Designing a minibinder for a bacterial Lin0512 family protein

Target, a Lin0512 family protein: MARKRLIIEMGMGIDQHGQEPTIAASRAVRNAIAHNALPGVWEVAGLSHPNEMIIEVQVAVPYPEQVREEEVLAVLPFGRKTLTVESGGMIVQGRAIPELNDKNDEMLIAIAAVTVLIENE

Starting binder: SELVILSLHVPRKLFDEDDEKENEKILRQVLKAATKLAVKIAKRFFADGKPEDDVDVEVTPVVEKVDKDDEDGDYDYRIILILIVVRH

The two are predicted to dock like this:
């Protein structure tokens, strides 16, 4: 059985005040799918249900070991989902704002790639 | 060969409108990080189970200012990655 590639989308996310790599990663995945018609792709591919889509998510982010993977995958409403988290993205020096309960002055940036495939028969 | 076009919206809050030099540095870093991931994914995707060393990817980046995005006003730039993928 071979897999047919439908689309690859990229996104990025920032956690400006909270220093949470899970939030940056989740925002990157949401950004990747927000500007594309991901739900419509399964209809164009002739699938009877969107859960027949295979969705492979790759995230590059600072502090990858701290990512709660279930929360990141929950951004995707359908599909046979997998997630790979790796070291990457960026740390940018921002300004700590005490009123926002910043831990430090780091802004965490994640980059995500979302690949949608189907199984050929 | 295959042509792949990927785009990435860059959030406005990443930038300080009063510091053009720092913004250019950050944008360059974002471009590098996005390109690295895009190449990795393209090689895996187009190798199709064969060795990834048999896949070459050329990337042409385009940075575009977004002036009229109606979907979310939080983005100032879009990075477009034009990938030419060749499997040998």
């Amino acid at each position: 059985m071979a897999r047919k590639r439908l689309i690859i989308e990229m996104g990025m996310g920032i956690d400006q005040h909270g220093q949470e790599p899970t939030i940056a990663a989740s925002r990157a995945v949401r950004n990747a799918i927000a500007h594309n018609a991901l739900p419509g792709v399964w209809e164009v591919a002739g699938l009877s249900h969107p859960n027949e889509m295979i969705i492979e998510v790759q995230v590059a982010v600072p502090y990858p070991e701290q990512v709660r993977e279930e929360e990141v995958l929950a951004v995707l409403p359908f599909g046979r989902k997998t997630l790979t988290v790796e070291s990457g993205g960026m740390i940018v020096q921002g300004r700590a704002i005490p009123e926002l309960n910043d831990k430090n002055d780091e802004m965490l940036i994640a980059i995500a790639a979302v690949t949608v495939l189907i199984e050929n028969e | 060969s295959e042509l792949v076009i990927l785009s990435l919206h860059v959030p406005r809050k990443l930038f300080d409108e009063d510091d053009e030099k720092e913004n250019e540095k950050i944008l360059r870093q974002v471009l590098k990080a996005a390109t690295k991931l895009a190449v990795k994914i393209a090689k895996r995707f187009f190798a199709d189970g064969k060795p990834e060393d048999d896949v070459d990817v050329e990337v042409t980046p385009v940075v575009e200012k977004v002036d009229k995005d109606d979907e979310d006003g939080d983005y100032d730039y879009r990075i477009i990655l034009i990938l030419i993928v060749v499997r040998h």

All structures and outcomes here are computed rather than measured, with each effect judged by comparing the scores of predicted interfaces.

1. Q: What does P11F, in a binder loop, do to the starting design?

A: The variant is predicted to bind worse. P11 rests against target M12 and I14, whereas F11 keeps only M12. The binder also shifts, losing contacts that include the one from its L8 to target M10. Compact, rigid proline may fit this loop better than a bulky aromatic ring, and it stays.

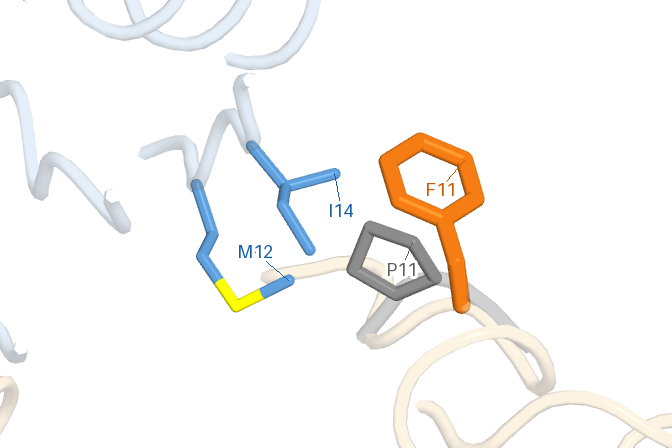
Binder mutation P11F, with the old side chain in gray, the new one in orange and target M12 and I14 in blue. Each close-up shows one of several predicted models, with close polar atoms joined by dashes; the discussion ignores those that don't recur across predictions.

2. Q: How does L37F, in the binder's first helix, compare with the start?

A: It is predicted to bind better and becomes the best design so far. Both side chains touch target Q58, I111, A112 and A113, but phenylalanine trades target M10 for V59 and A60. Binder L81 now meets target M10, and binder R44 swaps a hydrogen bond to target Q58 for a salt bridge to E86. The flat ring probably covers these largely nonpolar strands more fully.

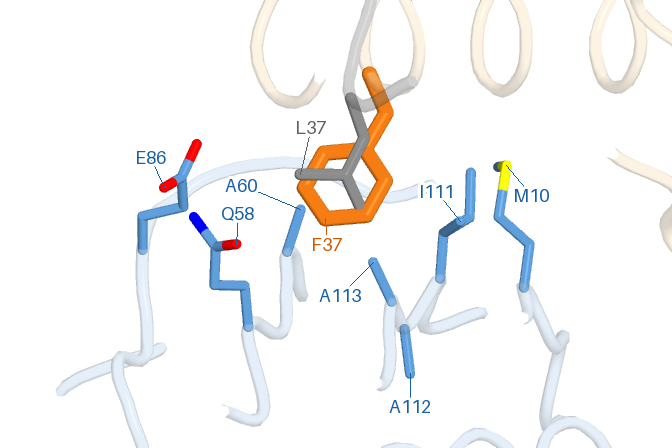
L37F among target M10, Q58, A60, E86, I111, A112 and A113.

3. Q: With F37 in place, what follows from the loop mutation Y75F?

A: The result is inferior by the score. Removing the hydroxyl ends a hydrogen bond to target N31, and the ring lies against target H35 instead. Farther away, binder F37 loses target A113 and binder R44 loses its salt bridge. The new ring contact may disturb how the binder sits.

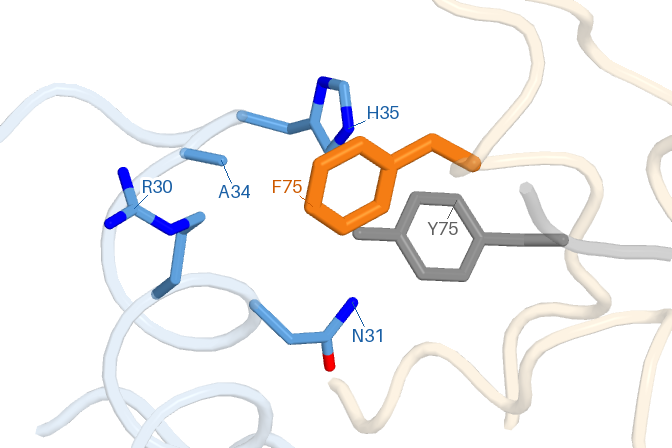
Y75F near target N31 and H35, with the old binder laid onto the new pose.

4. Q: What about Y75V at the same position?

A: This mutation is predicted to be harmless, but it brings no gain and is not kept. Valine makes no steady contact with the target, so the hydrogen bond to target N31 appears dispensable. Its loss alone is therefore unlikely to explain step 3.

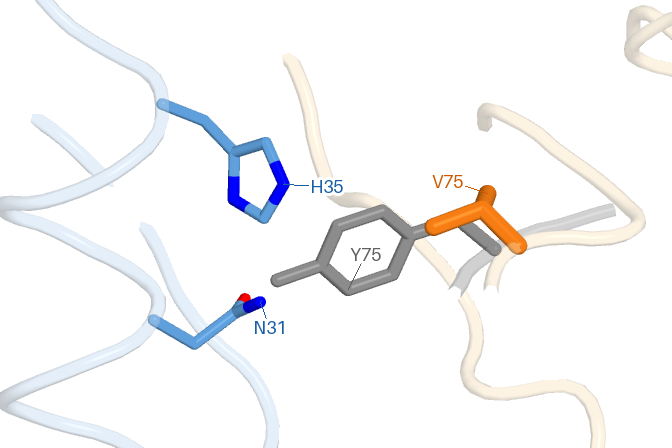
Y75V beside target N31 and H35.

5. Q: What happens when F37Y adds a hydroxyl to the ring in the binder's first helix?

A: The variant is predicted to bind about as well, and F37 stays. Tyrosine forms hydrogen bonds to target E86 and the backbone of target V59, but no longer touches target A112 or A113. The polar gains may simply balance the lost nonpolar packing.

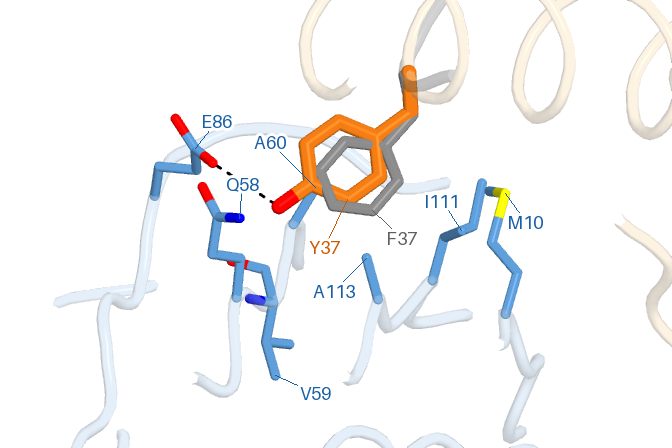
F37Y with target Q58, V59, A60, E86, I111 and A113.

6. Q: How do L8T, in the binder's first strand, and P11Y, in the following loop, fare together?

A: The pair is predicted to be harmful. L8 lies across target M10, G11 and M12, while the smaller threonine touches G11 and hydrogen bonds to the M12 backbone. Y11 also bonds to that backbone and keeps target I14. Neither position now packs against a target methionine, a loss the new bonds may not repay, though the two effects cannot be separated.

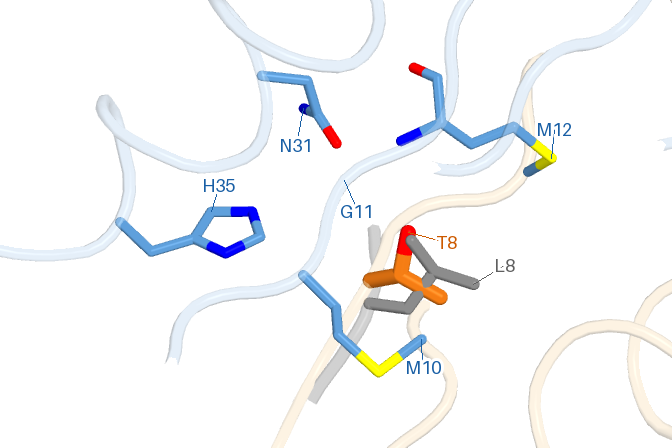
L8T alongside target M10, G11 and M12.

7. Q: What comes of combining I26V and K40Y in the binder's first helix?

A: This design is predicted to bind far worse. In the best design so far, I26 touches target V92 and K40 forms a salt bridge with target E86. The variant cannot be placed reliably on the target, so its contacts are unknown. Shortening one side chain and removing the other's charge could both matter, but neither can be singled out.

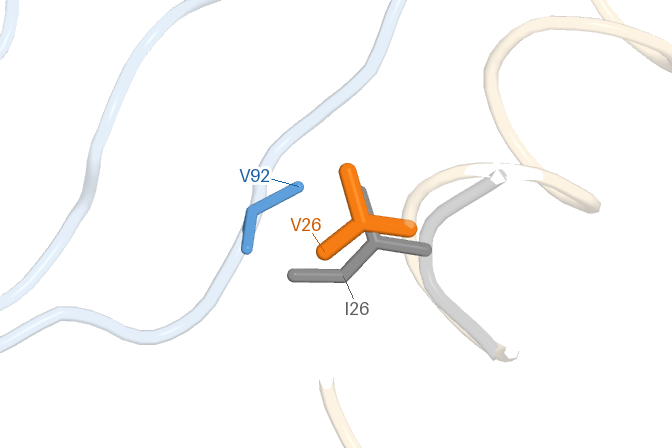
I26V near target V92, with the variant laid onto the earlier design's pose.

8. Q: How does the binder's first strand respond to L6Y?

A: The mutation is inferior by the score. Tyrosine touches target I8 and M10 just as leucine does, while binder L81 loses its contact with M10. The contacts explain little here, although a larger, more polar side chain may be a poor match for this hydrophobic patch.

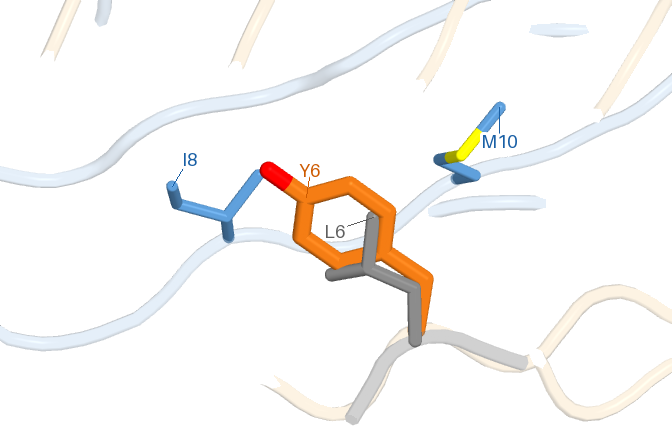
L6Y next to target I8 and M10.

9. Q: What is the effect of K13N in the loop after that strand?

A: It is level with the best design so far by the score, and is not carried forward. Lysine only grazes target I14 and Q16, whereas asparagine hydrogen bonds to Q16 through both backbone and side chain. Such bonds may earn little because they replace bonds to water.

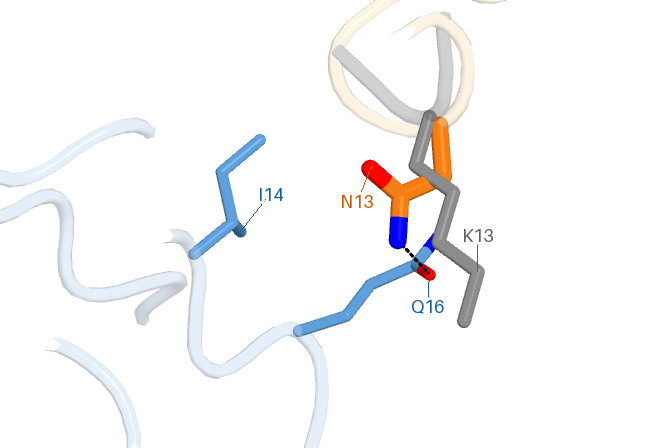
K13N with target I14 and Q16.

10. Q: What does reversing a binder loop charge with D48R do?

A: The reversal is predicted to be harmful. D48 forms a salt bridge with target R5, but arginine finds no steady partner on the target. The likely cost is the loss of that attraction, perhaps with some repulsion between the two positive side chains.

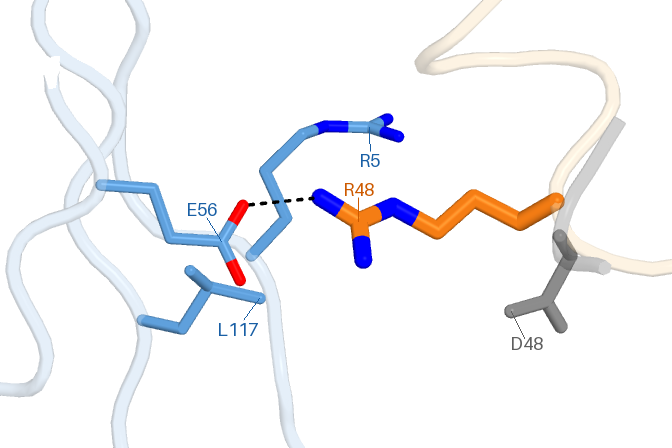
D48R with target R5, E56 and L117.

11. Q: How does P11F fare in a binder that now carries F37?

A: It is again predicted to bind worse. This time phenylalanine keeps both of proline's partners, target M12 and I14, yet binder L8 and L81 both lose target M10. The L8 contact also disappears in step 1, suggesting that proline helps position the neighboring strand.

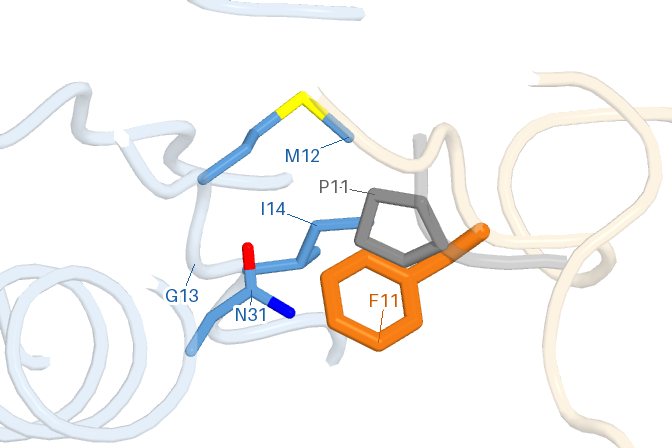
P11F near target M12, G13, I14 and N31.

12. Q: What happens with I26G in the binder's first helix?

A: By the score, the variant is inferior. Glycine has no side chain to take over isoleucine's contact with target V92, and binder Y75 and L81 also lose their contacts with target N31 and M10. Lost packing may be responsible, as may glycine's tendency to loosen a helix.

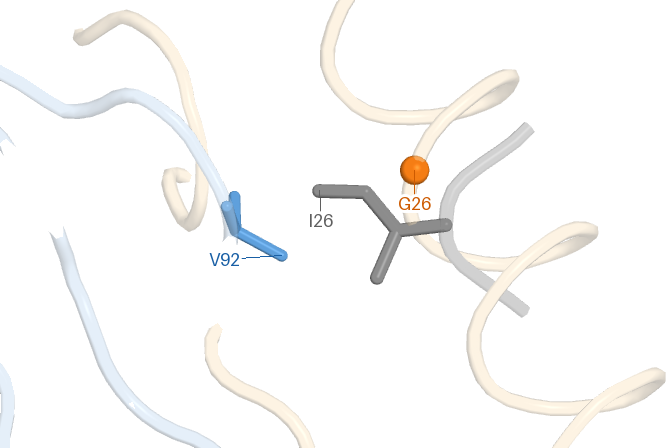
I26G beside target V92.

13. Q: Farther along that helix, what does I41V do?

A: It is predicted to be helpful and joins F37 in the best design so far. Valine touches the same target residues as isoleucine, Q58 and A113, while binder R44 gains a hydrogen bond to Q58. The smaller side chain may leave room for that bond without giving up its own packing.

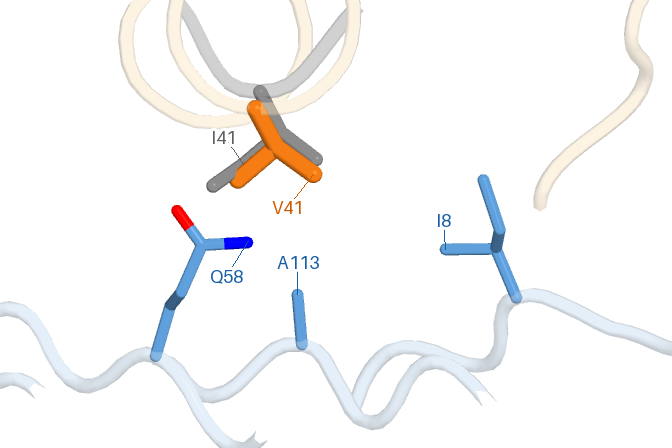
I41V with target I8, Q58 and A113.

14. Q: With V41 in place, how do the helix mutations F37E and F46Y fare together?

A: They give a design that is far inferior by the score. Of the broad patch under F37, glutamate keeps only target I111, and it brings a negative charge close to target E86. Binder position 46 merely brushes target R5 with either ring. A new salt bridge from binder D16 to target R95 does not make up the difference. The contacts suggest trouble at position 37, but no variant tests either mutation alone.

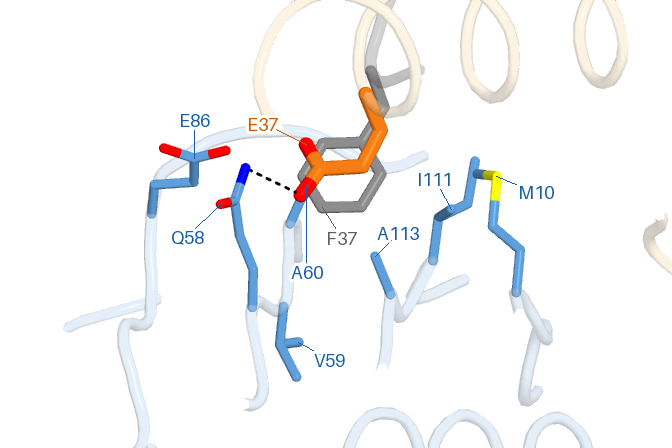
F37E among target Q58, V59, A60, E86, I111 and A113.

15. Q: What follows when K13I puts a hydrophobic side chain in the binder loop?

A: The change is predicted to be harmless, with no gain, so K13 stays. Isoleucine settles against target Q16, which lysine hardly reaches. Together with step 9, this suggests that neither the positive charge nor closer contact with Q16 counts for much.

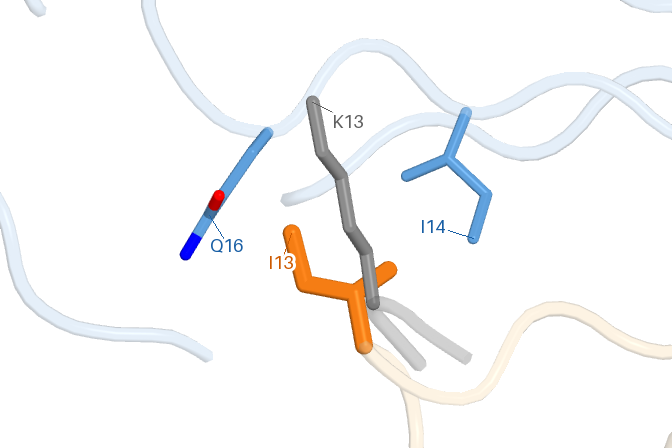
K13I next to target I14 and Q16.

16. Q: What results from pairing K13E in that loop with F45E in the first helix?

A: The pair is superior by the score, and both mutations enter the best design so far. E13 rests against target Q16. E45 keeps phenylalanine's contacts with target I8 and T115, hydrogen bonds to target Q58, and bonds through its backbone to target R5, against which binder F46 now packs. These gains may outweigh placing E45 near the like charge of target E56. Neither mutation is tested alone, so the credit belongs to the pair.

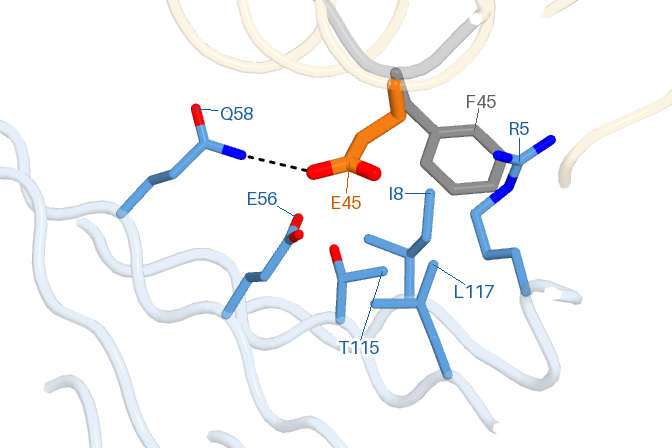
F45E with target R5, I8, E56, Q58, T115 and L117.

17. Q: What does A42V, in the same helix, do to this design?

A: Predicted binding is about the same, and A42 stays. Neither alanine nor valine makes steady contact with the target, which probably explains why the added bulk matters so little.

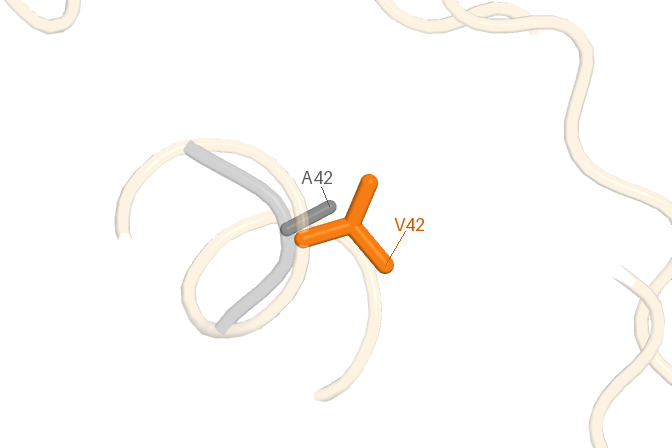
A42V, with no target residue close enough to be drawn.

The best design overall carries L37F, I41V, K13E and F45E. It is predicted to bind far better than the start, and its interface is modelled with confidence.

Its sequence: SELVILSLHVPRELFDEDDEKENEKILRQVLKAATKFAVKVAKREFADGKPEDDVDVEVTPVVEKVDKDDEDGDYDYRIILILIVVRH

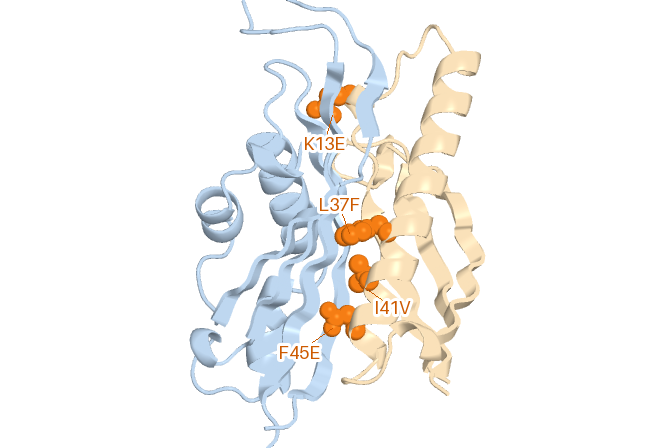
The whole final complex, with the target in pale blue, the binder in pale orange and side chains that differ from the start as orange spheres.

What does this target want from a binder? The predictions favor nonpolar coverage of its strands. Binder L6 and L8 cover target I8 and M10 through M12, while binder P11 and L14 extend the contact to target I14. Leucine is preferred to tyrosine at binder position 6, and proline to phenylalanine at 11. Trading the packing at 8 and 11 together for hydrogen bonds is disfavored.

Along the binder helix, Q29, V30 and A33 meet target M90. Position 37 favors an aromatic ring over target Q58, A60 and I111, and position 41 favors valine over isoleucine. Positive side chains at binder positions 40 and 44 pair with target E86, and glutamates at 13 and 45 are favored in combination.

The predictions argue against glycine at binder position 26, arginine at 48 and phenylalanine at 75, even though these positions are not among the final design's steady contacts. The largest predicted losses come from I26V with K40Y and from F37E with F46Y. Binder position 13 accepts varied side chains, and 42 and 75 tolerate valine. An extra hydrogen bond, as with N13 or Y37, does not by itself improve predicted binding.